The target was the Tat pathway signal sequence domain protein from Thiocapsa.

Target sequence: MNHRNLMQALLLLSIGTFTGIGSAQEIKLELNKMEPQPETKACRAYLVFDNSAGPAIEALQLDLILFDQAGVIVRRLAVDTAPLRAAKTTVKLFDIPVLDCADIRRILINEVLECRDAEGPQTDCIERLTLSTRAETQLVK

Starting antibody Fv, numbered sequentially along each chain: VH: QVQLVQSGAEVKKPGSSVKVSCKASGGTFSDYSIHWVRQAPGQGLEWIGRIRPSNGYTNYNQKFKGRATITADKSTSTAYMELSSLRSEDTAVYYCARFITENDLDWDYWGQGTLVTVSS VL: QIQLTQSPSSLSASVGDRVTITCSASSSDINIYWYQQKPGKAPKAWIYYTKYLESGVPSRFSGSGSGTDYTLTISSLQPEDFATYYCQQRFGYPYTFGGGTKVEIK

Folding the sequences together gives this model.
């Protein structure tokens, strides 16, 4: 008569154990487009974040290092990409002032400077990022 | 051209609060962060914090966390900085500013400054 | 927090002198912004992204640097250059300033 309660307890323990072990929650980040802005001489980057696997992100600041066609560092900047809602794809734009898009061969996510969700600061956000690009510019970590 | 116009000078007693306003005109208000910086007499510049009005997101210098509150009213294009539990060391000129960054691609602008004097 | 160490804290120089102000950062390859401030006035943006002059800044001013070491240089000091100069970083919160360099004309 109590087999249902025992099996329900075992299922709850199994679910809690897998969800509580701190598995990385993937955030897919695509560099979708690098678009020249002639009026401001900036290069606009379009970042597409797919946060379908993890919690909402309240703060996510990326340390970006940009390399030119010769592989030399030409810019280092910090970009704020939050908020990212749970179960949503979000597009974030930022402008790289006074730099032609064609001069940027590679973007390195050097470090995650801030990462926070409802539970507070998180230390594993660099590992959660899965990178891709649709632009000629490489995106790496 | 963006202009940042601040509220007038204030004289305050220790333990009280002050709220300085910064009205923006001549550009898009909500998309650009408003920063607050202070300068004590004869001293250097000290960043207090910032707000992005479009999303309300703030960052504070740890030195002022718990005492400083930065807000924005998009309907009036006005940012505010409130500093509580005032001390004589808080005597300073308080500036609002906009800074060119990768997230805020427009020129630097500074308000005229607001003198806050804290004396018993 | 990124510290900026500005040197010297003050200097006196003659009209026509070459003046160099340094700003050392505790983090590498961040861009530095420079301000000129005259007494009783708000700071004025002077140099952005380490090396680009703001509109209206005389060509005798220049900015340079990479890694942790940055400079503002005045090639031929003029009487109107009497002011305090500050460096700033905008890479990480909190934004921070150097301690300032007061330039006095002899």
């Amino acid at each position: 008569m109590n087999h249902r309660n025992l099996m329900q307890a075992l299922l709850l323990l199994s679910i809690g154990t897998f969800t509580g072990i701190g598995s990385a929650q993937e955030i897919k980040l695509e560099l979708n487009k690098m678009e020249p802005q002639p009026e401001t001489k900036a290069c606009r980057a379009y970042l597409v974040f797919d946060n379908s696997a993890g919690p909402a992100i309240e703060a996510l600041q990326l340390d970006l290092i940009l390399f030119d066609q010769a592989g030399v560092i030409v810019r280092r900047l910090a970009v704020d990409t939050a908020p990212l809602r749970a179960a949503k794809t979000t597009v974030k734009l930022f402008d790289i002032p006074v730099l032609d898009c064609a001069d940027i061969r590679r973007i390195l996510i050097n470090e995650v400077l801030e990462c926070r969700d409802a539970e507070g600061p998180q230390t594993d956000c660099i590992e959660r990022l899965t990178l891709s690009t649709r632009a000629e510019t490489q995106l790496v970590k | 051209q963006v202009q940042l116009v601040q509220s007038g000078a204030e004289v305050k007693k220790p333990g009280s609060s002050v709220k300085v306003s910064c009205k923006a005109s001549g550009g898009t208000f909500s998309d650009y962060s408003i920063h607050w910086v202070r300068q004590a007499p004869g001293q250097g510049l000290e960043w207090i914090g910032r707000i992005r009005p479009s999303n309300g997101y703030t960052n504070y210098n740890q030195k002022f966390k718990g005492r400083a509150t930065i807000t924005a009213d998009k309907s009036t294009s006005t940012a505010y900085m409130e500093l509580s539990s005032l001390r004589s060391e808080d005597t300073a000129v308080y500036y609002c500013a906009r800074f060119i960054t990768e997230n805020d691609l427009d020129w630097d602008y500074w308000g005229q400054g607001t003198l806050v004097t804290v004396s018993s | 927090q990124i510290q900026l160490t500005q040197s010297p804290s003050s200097l006196s120089a003659s009209v026509g002198d070459r003046v160099t102000i340094t700003c050392s950062a505790s983090s590498s390859d961040i861009n530095i912004y420079w301000y000129q401030q005259k007494p009783g006035k708000a700071p004025k943006a002077w140099i952005y992204y380490t090396k680009y002059l703001e509109s209206g800044v005389p060509s005798r001013f220049s900015g340079s640097g990479s890694g942790t070491d940055y400079t503002l240089t005045i090639s031929s000091l003029q009487p109107e250059d009497f002011a305090t100069y500050y460096c700033q970083q905008r890479f990480g919160y909190p934004y921070t300033f150097g301690g300032g360099t007061k330039v006095e004309i002899k």

All structures and binding outcomes described here were predicted by computation, not measured.

## Round 1: heavy E102P

Relative to the starting design, heavy E102P was predicted to strongly favor complex formation. In CDR-H3, Glu102 had rested against target Leu77 and formed a backbone-to-backbone hydrogen bond with Asp95. Proline kept both contacts and also reached target Val79 and Phe94, suggesting that a compact nonpolar ring suited this hydrophobic patch better than a carboxylate. Although heavy Tyr57 lost its hydrogen bond to target Arg116, the variant became the baseline.

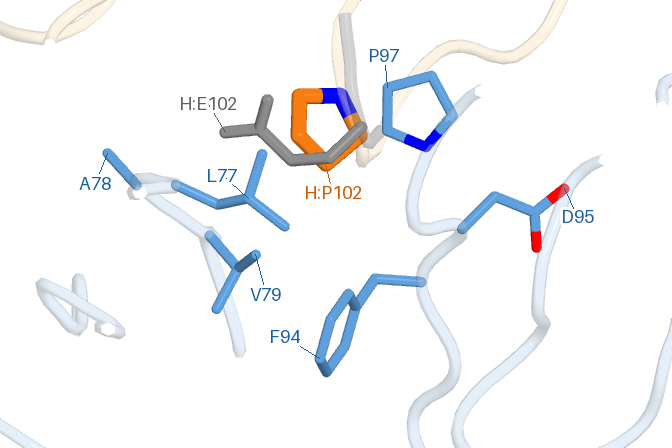
Heavy E102P, with the old side chain in gray, the new one in orange and target residues, including Leu77, Val79, Phe94 and Asp95, in blue. Each close-up shows one of several predicted models, with close polar atoms joined by dashes; the text follows the consensus of the predictions, so the two can differ.

## Round 2: heavy Y57E

In the heavy Y57E variant, predicted recognition of the target was far poorer than in the baseline. Tyr57 of CDR-H2 had lain against target Glu58 and Pro83. The variant could not be placed reliably, so loss of the ring and repulsion from Glu58 were only possible explanations. Tyrosine was retained.

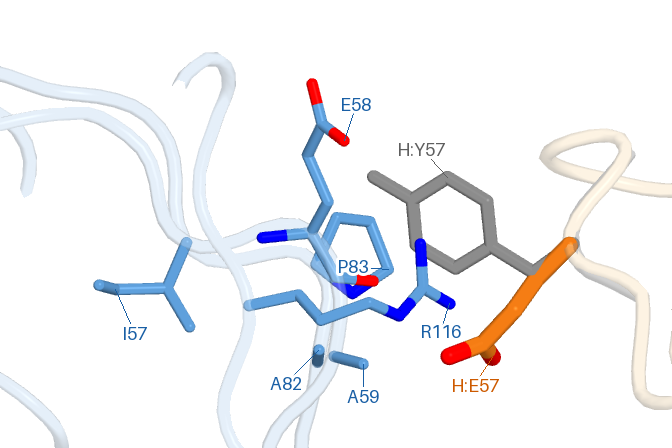
Heavy Y57E laid onto the baseline pose, near target Glu58, Ala59, Pro83 and Arg116.

## Round 3: light Y93L

Here light Y93L kept predicted binding about steady. Tyr93 of CDR-L3 had hydrogen-bonded to target Asp80, whereas leucine only grazed Gln61, and heavy Tyr57 lost contact with target Glu58. The hydrogen bond thus appeared dispensable. The change was not adopted.

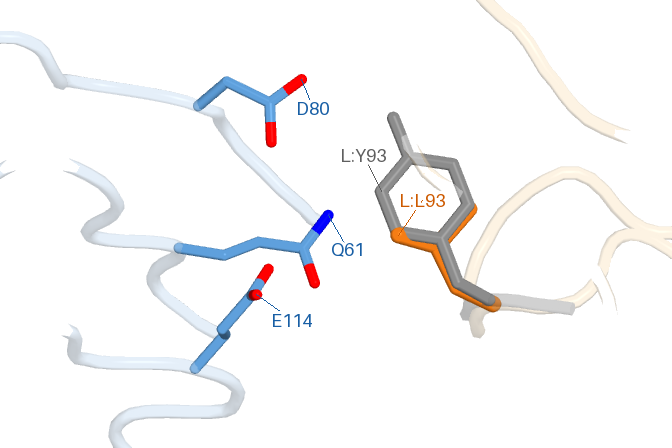
Light Y93L with target Gln61, Asp80 and Glu114.

## Round 4: heavy N103E

The computed effect of heavy N103E was that binding became neither stronger nor weaker. Like asparagine, glutamate at this CDR-H3 position touched target Asp80 and hydrogen-bonded to its backbone. It added contact with target Val79, and heavy Asn55 gained a hydrogen bond to the backbone of target Glu58, but placing a negative charge beside Asp80 may have offset these gains. The baseline stood.

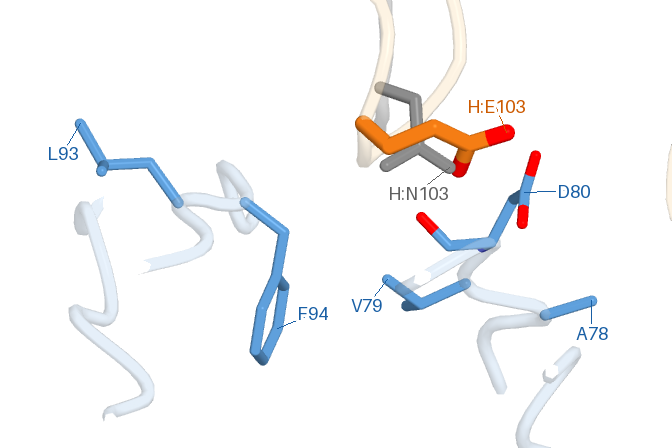
Heavy N103E with target Val79, Asp80 and Phe94.

## Round 5: light F91D

Modelled binding of the target deteriorated sharply after light F91D. Phe91 of CDR-L3 had nestled among target Asp63, Arg76, Leu77, Ala78 and Leu113, and no dependable arrangement emerged with aspartate. A short, charged side chain probably could not replace the ring against the leucines, particularly near Asp63. Phenylalanine stayed.

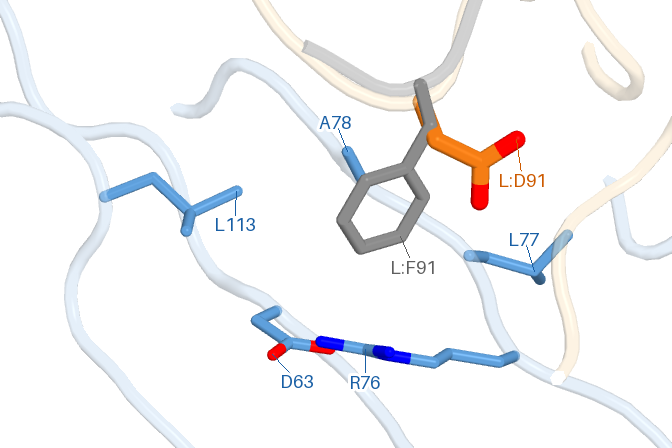
Light F91D laid onto the baseline pose, with target Asp63, Arg76, Leu77, Ala78 and Leu113.

## Round 6: heavy N103T

Relative to the baseline, heavy N103T was predicted to favor complex formation. Asparagine had engaged only target Asp80, whereas threonine lay against Val79, Asp80 and Phe94, without the hydrogen bond to the Asp80 backbone in this model. Its methyl-bearing branch plausibly fitted the hydrophobic patch while avoiding the charge that glutamate had brought. The change was carried forward alongside E102P.

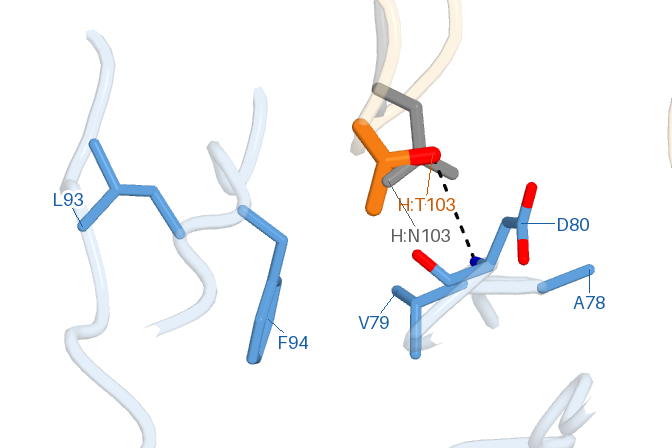
Heavy N103T with target Val79, Asp80 and Phe94.

## Round 7: heavy P102Y

In the heavy P102Y variant, computed recognition was much poorer than in the baseline. Tyrosine preserved the contact with target Leu77 and the backbone pairing with Asp95, and it also touched Pro97, so the contacts did not explain the decline. Proline may have surpassed both glutamate and tyrosine by restraining the loop, and it was kept.

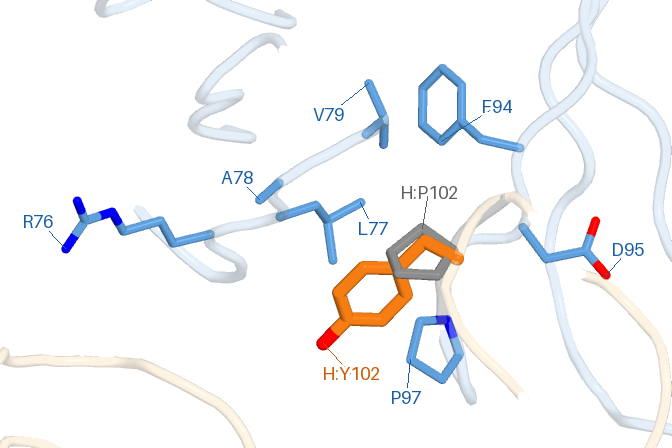
Heavy P102Y with target Leu77, Val79, Phe94, Asp95 and Pro97.

## Round 8: heavy Y57N

Here heavy Y57N greatly lowered predicted binding. In this baseline, Tyr57 spanned target Glu58, Ala59, Glu114 and Arg116 and hydrogen-bonded to Glu114. Asparagine formed hydrogen bonds to Arg116 and the Glu58 backbone but lacked that packing. Heavy Arg52 also lost its hold on target Glu58, Ala82 and Pro83. The new polar contacts apparently could not substitute for a ring, and the change was discarded.

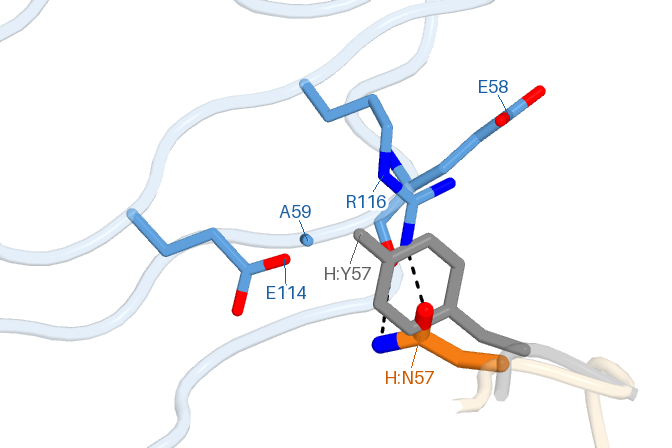
Heavy Y57N with target Glu58, Ala59, Glu114 and Arg116.

## Round 9: light F91Y

The expected effect of light F91Y was weaker binding. The ring still met target Arg76, Leu77, Ala78 and Leu113, and tyrosine added hydrogen bonds to Asp63 and Arg76. These may not have repaid the cost of stripping water from a hydroxyl and fitting it into a site that phenylalanine already filled. The baseline was unchanged.

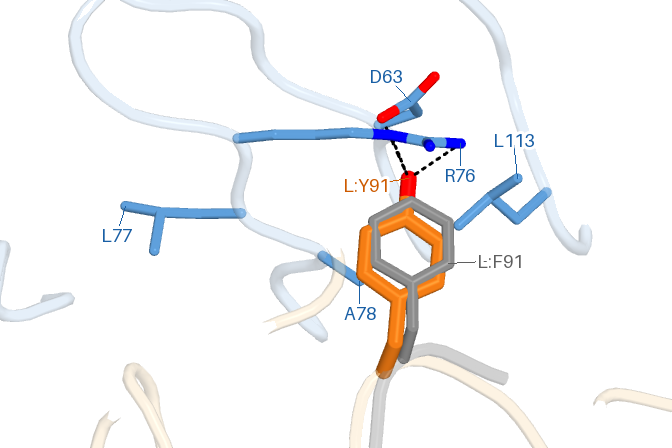
Light F91Y with target Asp63, Arg76, Leu77, Ala78 and Leu113.

## Round 10: light Y49R

Predicted binding deteriorated markedly after light Y49R. Tyr49 of CDR-L2 had leaned on target Pro97, a commonly favorable pairing of aromatic and proline rings. The arginine variant yielded no trustworthy complex, perhaps because a flexible, charged side chain reproduced that surface poorly. Tyrosine remained.

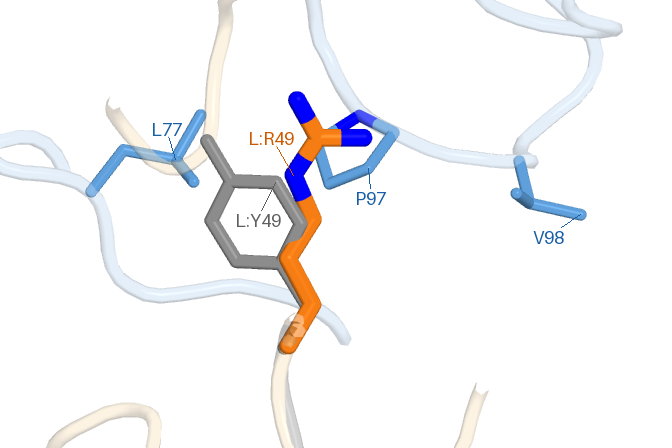
Light Y49R laid onto the baseline pose, with target Leu77, Pro97 and Val98.

## Round 11: light D29I

Relative to the baseline, light D29I was predicted to strongly disfavor complex formation. Asp29 of CDR-L1 had only brushed target Arg76, yet the variant's position on the target was uncertain. So slight a contact did not account for the result, although aspartate might have supplied longer-range attraction or supported the loop's shape. The change was not kept.

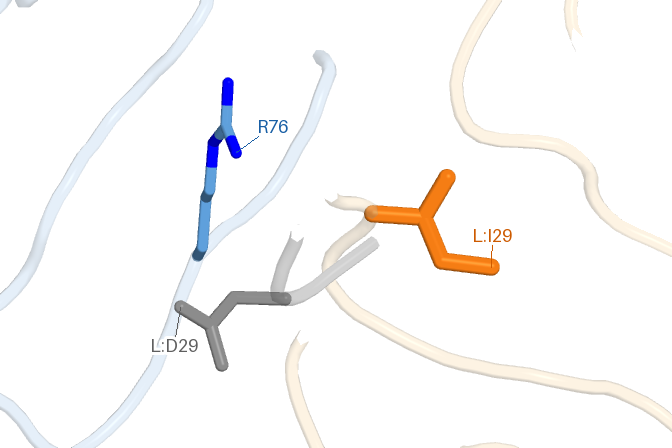
Light D29I laid onto the baseline pose, beside target Arg76.

## Round 12: heavy W107G

In the heavy W107G variant, predicted recognition improved over the baseline. Trp107 of CDR-H3 had made marginal contact with target Thr40, and glycine made no persistent contact, while light Tyr93 came to rest against target Gln61. The benefit was presumably indirect, with the loss of bulk allowing neighboring loops to settle. This variant became the baseline.

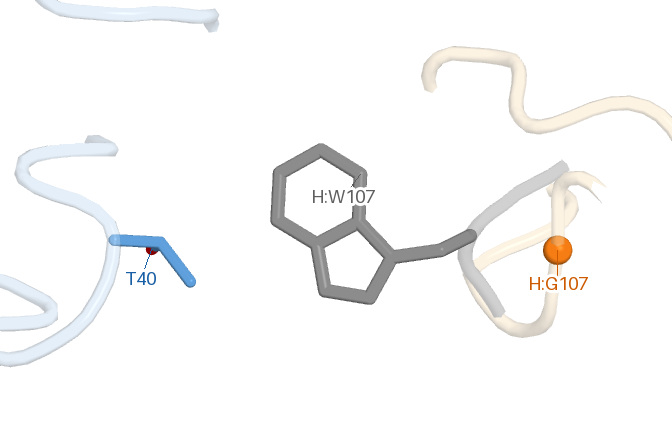
Heavy W107G with target Thr40.

## Round 13: heavy Y57H

Here heavy Y57H left modelled binding roughly level. Histidine retained the contact with target Ala59 and the hydrogen bond to Glu114 but gave up tyrosine's other packing, while heavy Asn55 gained a hydrogen bond to the backbone of target Glu58. Set beside the glutamate and asparagine variants, this suggested that an aromatic ring able to hydrogen-bond was sufficient. The baseline kept tyrosine.

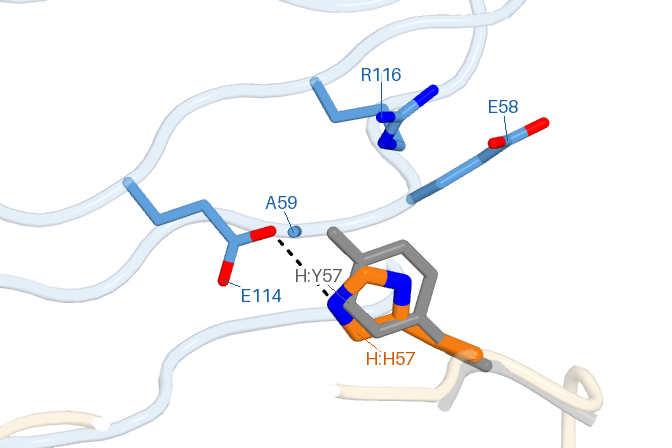
Heavy Y57H with target Glu58, Ala59, Glu114 and Arg116.

## Round 14: light Y93S

The predicted effect of light Y93S was that binding weakened. Tyrosine had lain against target Gln61, whereas serine had no lasting partner. Heavy Tyr57 also lost its packing against target Glu114, and heavy Thr103 lost a hydrogen bond to the target Asp80 backbone that was present in this baseline. Because leucine had been tolerated earlier, bulk seemed to matter more than a hydroxyl. The change was dropped.

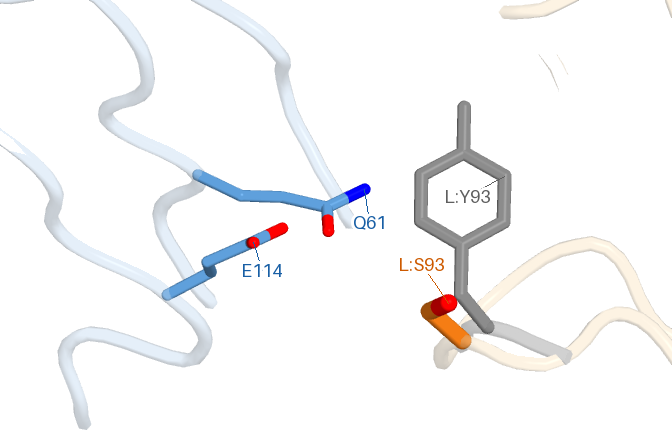
Light Y93S with target Gln61 and Glu114.

## Round 15: heavy R52M

Computed binding deteriorated after heavy R52M. Arg52 of CDR-H2 had formed a salt bridge with target Asp80, hydrogen-bonded to the Glu58 backbone and lain along Ala82 and Pro83. Methionine maintained none of these contacts. Heavy Arg50 and Thr103 also lost their polar links to Asp80, and heavy Tyr57 its contact with Glu58, implying that the charged guanidinium group organized a wider network. Arginine was retained.

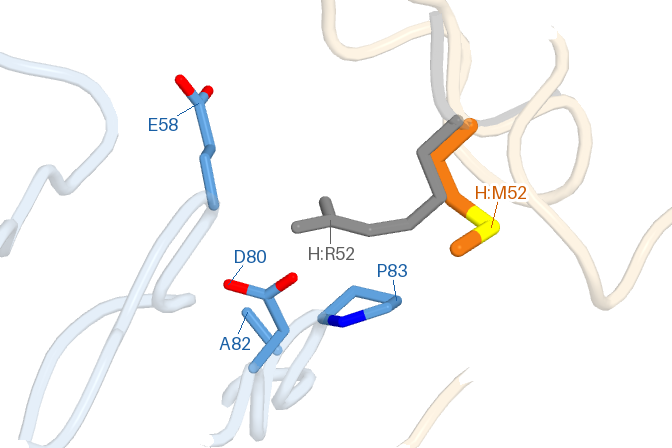
Heavy R52M with target Glu58, Asp80, Ala82 and Pro83.

## Final design and target preferences

The best design combined heavy E102P, N103T and W107G. It was predicted to bind far better than the starting design, with a confidently modelled interface.

Final sequence: VH: QVQLVQSGAEVKKPGSSVKVSCKASGGTFSDYSIHWVRQAPGQGLEWIGRIRPSNGYTNYNQKFKGRATITADKSTSTAYMELSSLRSEDTAVYYCARFITPTDLDGDYWGQGTLVTVSS VL: QIQLTQSPSSLSASVGDRVTITCSASSSDINIYWYQQKPGKAPKAWIYYTKYLESGVPSRFSGSGSGTDYTLTISSLQPEDFATYYCQQRFGYPYTFGGGTKVEIK

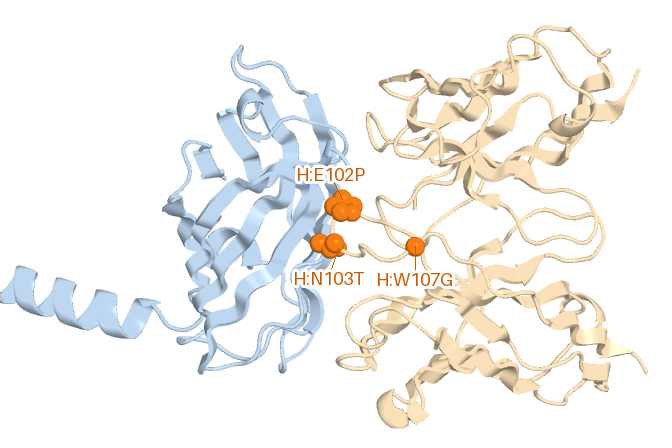
The whole final complex, with the target in pale blue, the binder in pale orange and side chains that differ from the start as orange spheres.

The predictions favored compact, uncharged CDR-H3 residues against the target strands bearing Leu77, Val79 and Phe94: proline at heavy 102, its backbone paired with target Asp95, and threonine at heavy 103. At heavy 107, they preferred glycine to tryptophan. In CDR-H2, they favored arginine at heavy 52, which joined heavy Arg50 in pairing with target Asp80, and tyrosine or histidine at heavy 57, facing target Ala59 and Glu114.

In the light chain, they favored Phe91 against target Leu77, Ala78 and Leu113, Tyr49 against target Pro97, a bulky residue at position 93, and retention of Asp29. They argued against glutamate or tyrosine at heavy 102, methionine at heavy 52, isoleucine at light 29, serine at light 93 and an added hydroxyl at light 91. Replacing the ring at heavy 57, light 49 or light 91 with a nonaromatic polar or charged side chain carried a large predicted penalty in every case tried.